# Designing an antibody Fv against a DUF7716 protein

The target is a DUF7716 domain-containing protein from Bacillota.

Target sequence: METEKYVRTPISLEQLFKLDTDMLDEHDLYAKKDIVKFDINTLVYLDDLIDVDDDTDDEIYPSFALNLNLQWLFSGQVISDIIVNTQHQLTNPTVNDYIKNFIYYHKHDCFITF

Starting Fv, numbered sequentially along each chain: VH: QVQLQESGAEVMKPGASVKISCKATGYTSDSDITEWVKQRPGHGLEWIGEIDADLDFIYYNEKFKGKATFTADTSSNTAYMQLSSLTSEDSAVYYCARRDEESDYWGQGTTLTVSS VL: DIELTQSPATLSVTPGDSVSLSCRASQSILMYLHWYQQKSHESPRLLIKYATQRMSGIPSRFSGSGSGTDFTLSINSVETEDFGMYFCQQAYNLPRTFGGGTKLEIK

The structures and binding effects described here may be plausible, but all are computed rather than measured.

## Heavy Arg99Ile

Heavy Arg99, in CDR-H3, only grazes target His108 and Asp109. Can isoleucine take its place?

The result is a predicted loss, and the starting design remains the parent. The candidate cannot be placed reliably on the target, but a positive charge may matter near Asp109.

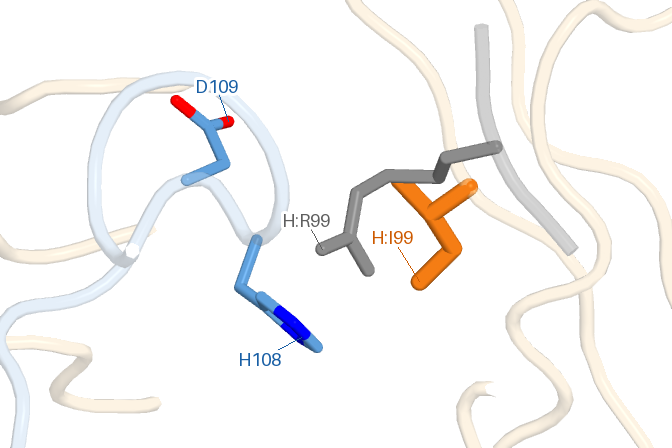
Heavy Arg99Ile beside target His108 and Asp109, with the old side chain gray, the new one orange and target residues blue. Dashes in these pictures mark polar contacts in a single prediction; the description keeps to bonds found in a majority of the models.

## Heavy Ile33Met + Glu101Asn + Glu102Phe

Heavy Ile33, in CDR-H1, rests against target Lys107 and His108. In CDR-H3, Glu101 brushes target Trp72 and Glu102 has no steady partner. What follows from changing all three?

A predicted gain makes this candidate the parent. Met33 keeps the His108 contact, Asn101 lies against Trp72, and Phe102 covers Trp72 and target Glu59. Removing two acids near Glu59 while adding an aromatic ring plausibly helps, though no single mutation can be credited.

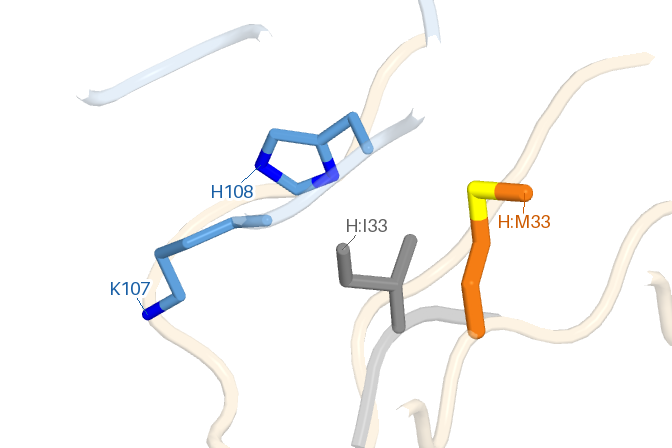
Heavy Ile33Met with target Lys107 and His108.

## Heavy Asn101Arg + light Tyr92His + light Leu94Ile

Heavy Asn101 touches target Trp72. In CDR-L3, light Tyr92 meets target Asn85 and Phe111, while Leu94 meets target Tyr104, Cys110 and Thr113. How do arginine, histidine and isoleucine compare?

Together they bring a predicted loss, so the parent stays. Arg101 adds a salt bridge to target Glu59 and Ile94 preserves leucine's contacts, but His92 gives up Asn85 and a backbone hydrogen bond to Phe111. That cost may outweigh the new bridge.

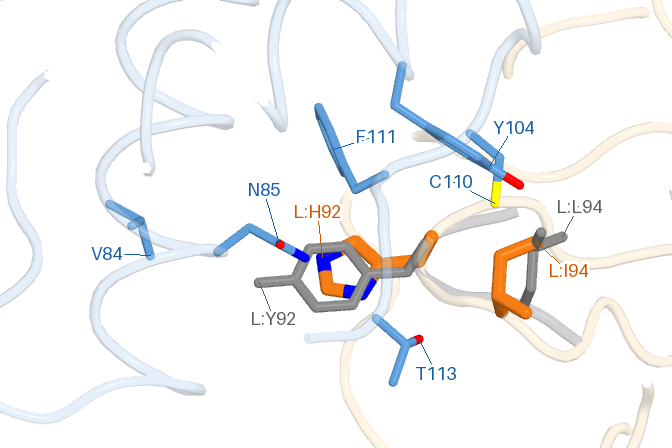
Light Tyr92His + Leu94Ile with target Asn85, Tyr104, Cys110 and Phe111.

## Light Leu30Ile + Ala91Gly

Light Leu30, in CDR-L1, lies against target Asp81 and Val84, and Ala91, in CDR-L3, skims target Asp109 and Cys110. Does moving one methyl group and deleting another matter?

The predicted loss is large, and neither mutation is kept. No dependable pose emerges to explain it, though altered branching or a more flexible CDR-L3 could contribute.

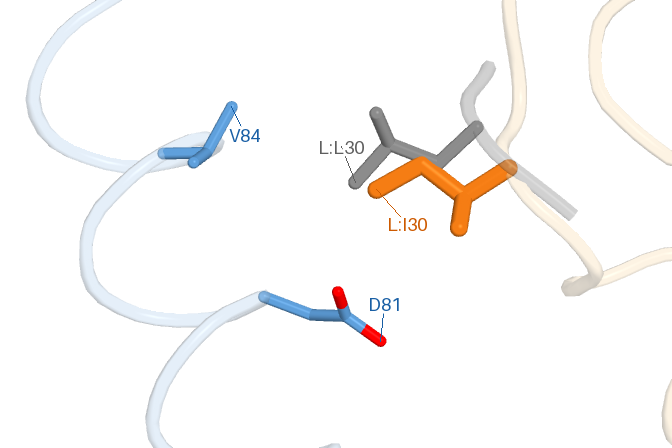
Light Leu30Ile with target Asp81 and Val84.

## Light Asn93Gln

Light Asn93, in CDR-L3, hydrogen-bonds to target Asn85 and the backbone of target Ile112. What does a longer amide do?

It yields a predicted loss, and asparagine stays. Gln93 makes neither bond and only brushes target Cys110 and Thr113. The extra methylene probably carries the amide out of register with its partners.

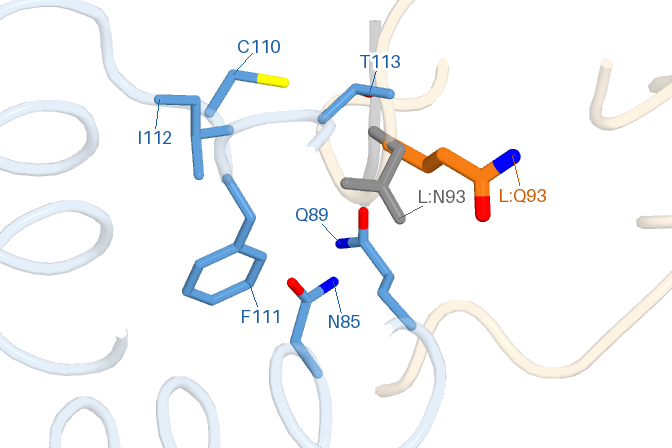
Light Asn93Gln with target Asn85, Cys110, Ile112 and Thr113.

## Light Tyr92Phe

Light Tyr92 sits against target Asn85 and Phe111, pairing backbones with the latter. What happens without its hydroxyl?

The candidate is set aside with a predicted loss. Phe92 touches both residues, but its backbone bonds to Asn85 instead of Phe111, and light Asn93 releases target Ile112. The hydroxyl may help seat the whole loop.

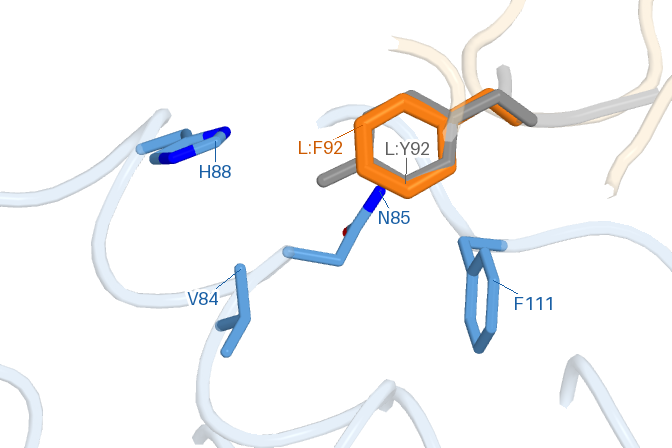
Light Tyr92Phe with target Val84, Asn85, His88 and Phe111.

## Heavy Leu55Asp

Heavy Leu55, in CDR-H2, has no lasting target contact in the parent. How does an acid fare there?

Aspartate earns a predicted gain and is carried forward. It forms a salt bridge with target Lys107, apparently turning an idle hydrophobic position into a useful charge pair.

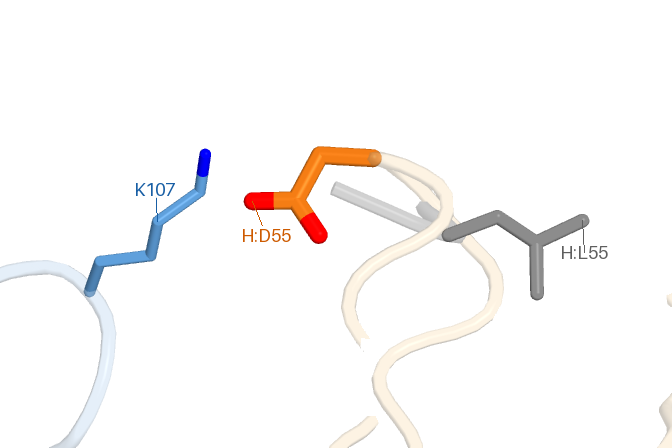
Heavy Leu55Asp near target Lys107, with the old binder laid onto the new pose.

## Light Leu94Lys

Light Leu94 nestles against target Tyr104 and Cys110. What comes of a longer, charged side chain?

This is a predicted gain, and Lys94 joins the parent. It hydrogen-bonds to target His108 and lies along His108 and Cys110, although light Arg96 loses a bond to the backbone of target Asp109. Lysine's hydrocarbon stem likely supplies some of leucine's packing while its tip adds a polar contact.

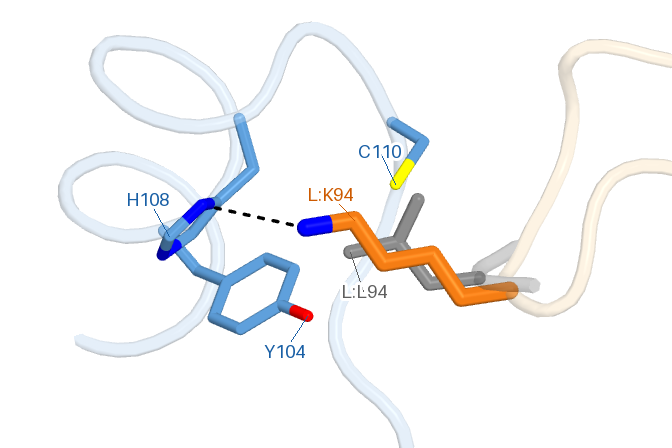
Light Leu94Lys with target Tyr104, His108 and Cys110.

## Heavy Met33Pro + light Tyr32Ser + light Tyr92Asn

Heavy Met33 now only grazes target Lys107 and His108. Light Tyr32, in CDR-L1, hydrogen-bonds to target Asp81 and touches target Tyr105 and Phe111, while light Tyr92 holds target Asn85 and Phe111. How do three smaller residues perform?

They produce a predicted loss and are dropped. The pose shifts, and Pro33 settles against Lys107 and His108, but Ser32 scarcely reaches Phe111 and Asn92 lacks tyrosine's hydrogen bonds. Stripping two rings from around Phe111 is a likely cause, though the mutations cannot be separated.

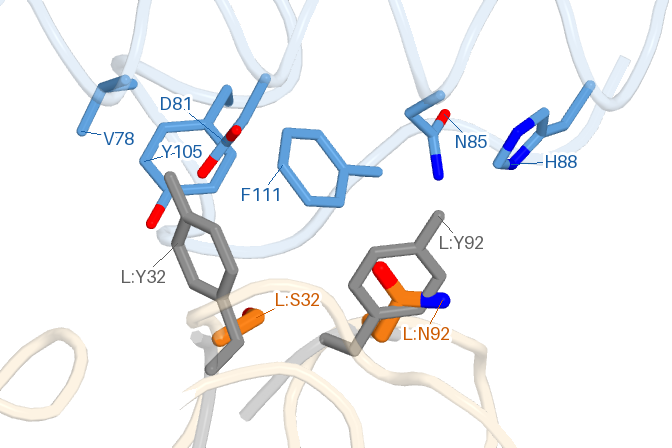
Light Tyr32Ser + Tyr92Asn with target Asp81, Asn85, Tyr105 and Phe111.

## Heavy Ser103His + light Ala91Lys

Heavy Ser103, in CDR-H3, has no consistent partner, and light Ala91 hardly reaches target Asp109 and Cys110. What do larger side chains bring?

The pair enters the parent with a predicted gain. His103 meets target Asp57, while Lys91 still makes only glancing contact. Both sit near acids, so better electrostatic matching is plausible, but their separate shares are unknown.

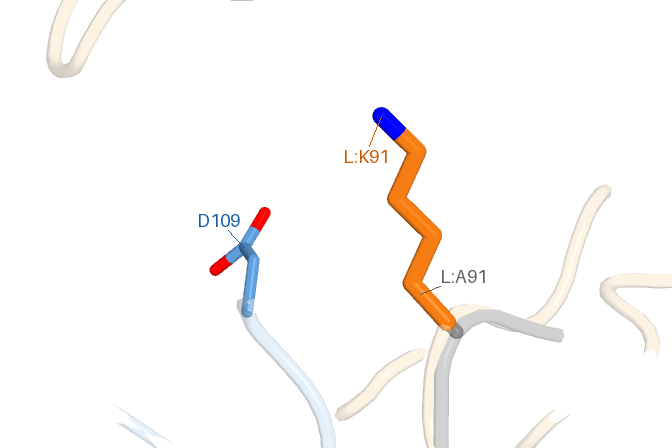
Light Ala91Lys with target Asp109.

## Heavy Phe57Met

Heavy Phe57, in CDR-H2, leans on target Lys107 and His108. Can a flexible chain stand in for the ring?

Predicted binding is essentially unchanged, and the parent keeps phenylalanine. Met57 retains only His108, suggesting that the ring is not essential.

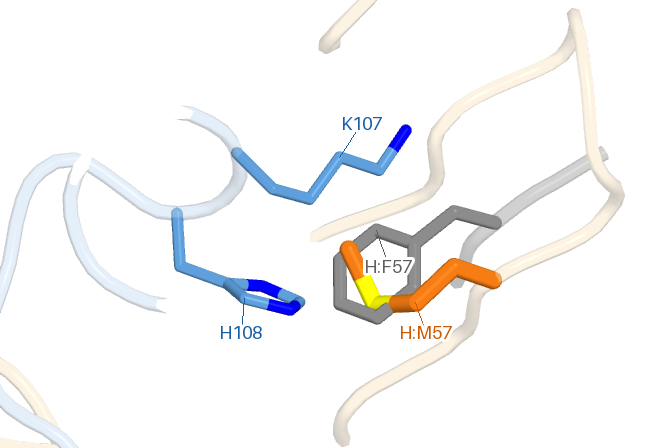
Heavy Phe57Met with target Lys107 and His108.

## Light Tyr92Glu

Light Tyr92 hydrogen-bonds to target Asn85 and engages target Phe111 through packing and a backbone bond. How does glutamate, another hydrogen-bond acceptor, fare?

A large predicted loss rules it out, and no trustworthy pose is found. Glutamate presumably cannot replace the ring against Phe111, and its charge may suit this acidic target poorly.

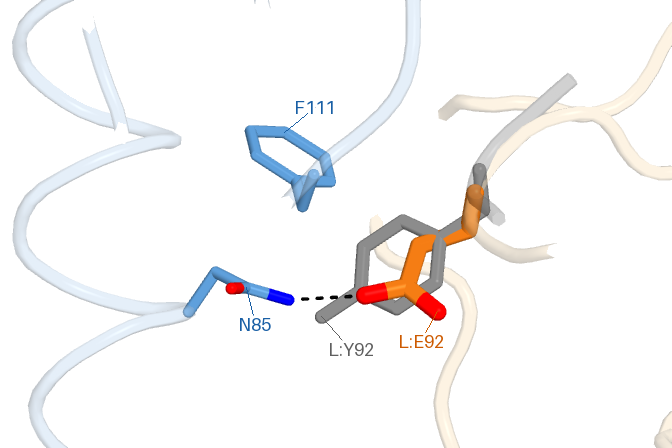
Light Tyr92Glu with target Asn85 and Phe111.

## Light Tyr32Phe

Light Tyr32 fits against target Asp81, Tyr105 and Phe111, hydrogen-bonding to Asp81. What if the ring loses its hydroxyl?

Tyrosine stays, because the predicted loss is large. Phe32 touches the same three residues but cannot bond to Asp81, and new hydrogen bonds from CDR-L2 do not compensate. Covering a carboxylate without offering it a donor is probably costly.

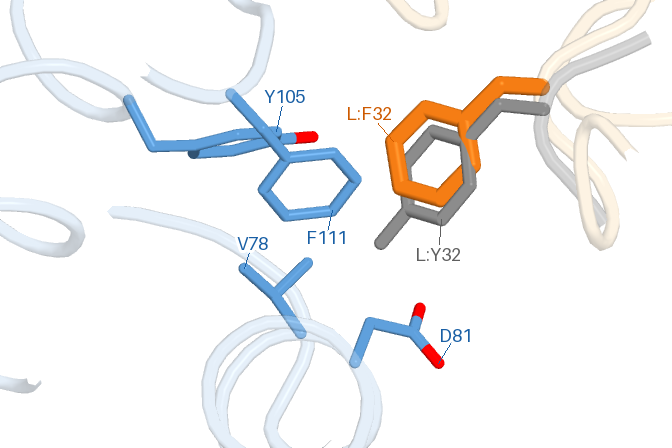
Light Tyr32Phe with target Val78, Asp81, Tyr105 and Phe111.

## Heavy Phe102Leu

Heavy Phe102 now spans target Ile50, Val52, Glu59 and Trp72. How does leucine suit this patch?

The prediction is about level, leaving the parent as it is. Leu102 keeps all but Val52, so hydrophobic bulk seems to matter more than aromaticity.

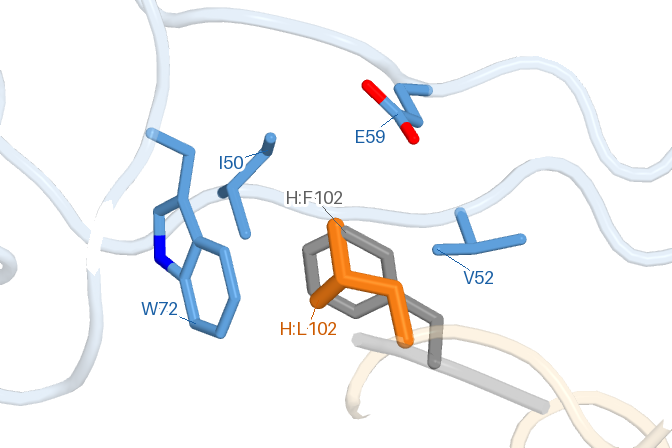
Heavy Phe102Leu with target Ile50, Val52, Glu59 and Trp72.

## Light Arg96Lys

Light Arg96, in CDR-L3, hydrogen-bonds to the backbone of target His108. Does the shape of the positive group matter?

Lysine delivers a predicted gain and is kept. It preserves that bond and adds packing against target Cys110, while heavy Arg99 and light Tyr50 gain hydrogen bonds to target His106 and Tyr105, respectively. The slimmer tip may let the surfaces settle together.

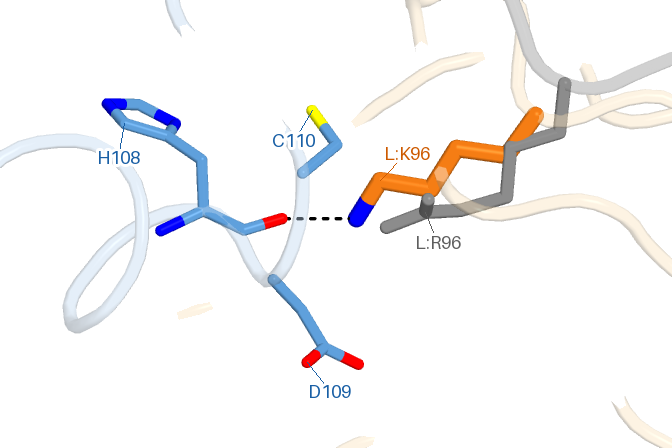
Light Arg96Lys with target His108, Asp109 and Cys110.

## What this target wants from a binder

That last candidate is the best overall, with a large predicted gain over the start. It carries heavy Ile33Met + Leu55Asp + Glu101Asn + Glu102Phe + Ser103His and light Ala91Lys + Leu94Lys + Arg96Lys.

Final Fv: VH: QVQLQESGAEVMKPGASVKISCKATGYTSDSDMTEWVKQRPGHGLEWIGEIDADDDFIYYNEKFKGKATFTADTSSNTAYMQLSSLTSEDSAVYYCARRDNFHDYWGQGTTLTVSS VL: DIELTQSPATLSVTPGDSVSLSCRASQSILMYLHWYQQKSHESPRLLIKYATQRMSGIPSRFSGSGSGTDFTLSINSVETEDFGMYFCQQKYNKPKTFGGGTKLEIK

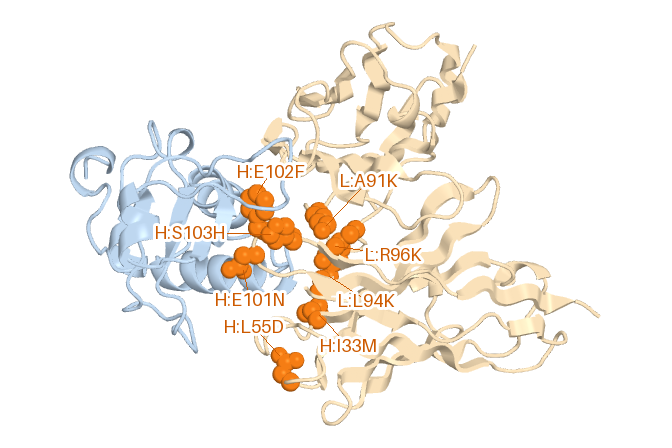
The final complex, with the target pale blue, the binder pale orange and side chains that differ from the start as orange spheres.

The predictions favor tyrosines at light 32 and 92, whose rings meet target Phe111 and whose hydroxyls can bond to target Asp81 and Asn85. Light 93 does better with the shorter amide.

They also favor locally matched charges. Heavy Asp52 and Asp55 pair with target Lys107, while heavy Arg99 and light Lys91 bridge to target Asp109 in the final model. Lysines at light 94 and 96 combine hydrogen bonds to target His108 with packing against target Cys110. Hydrophobic bulk suits heavy 102, beside target Trp72, and heavy 57, beside His108, but neither appears to need a ring.

The changes to avoid, by these predictions, are replacing light Tyr32 or Tyr92, even with phenylalanine, lengthening light Asn93, trading heavy Arg99 for isoleucine, and combining light Leu30Ile + Ala91Gly.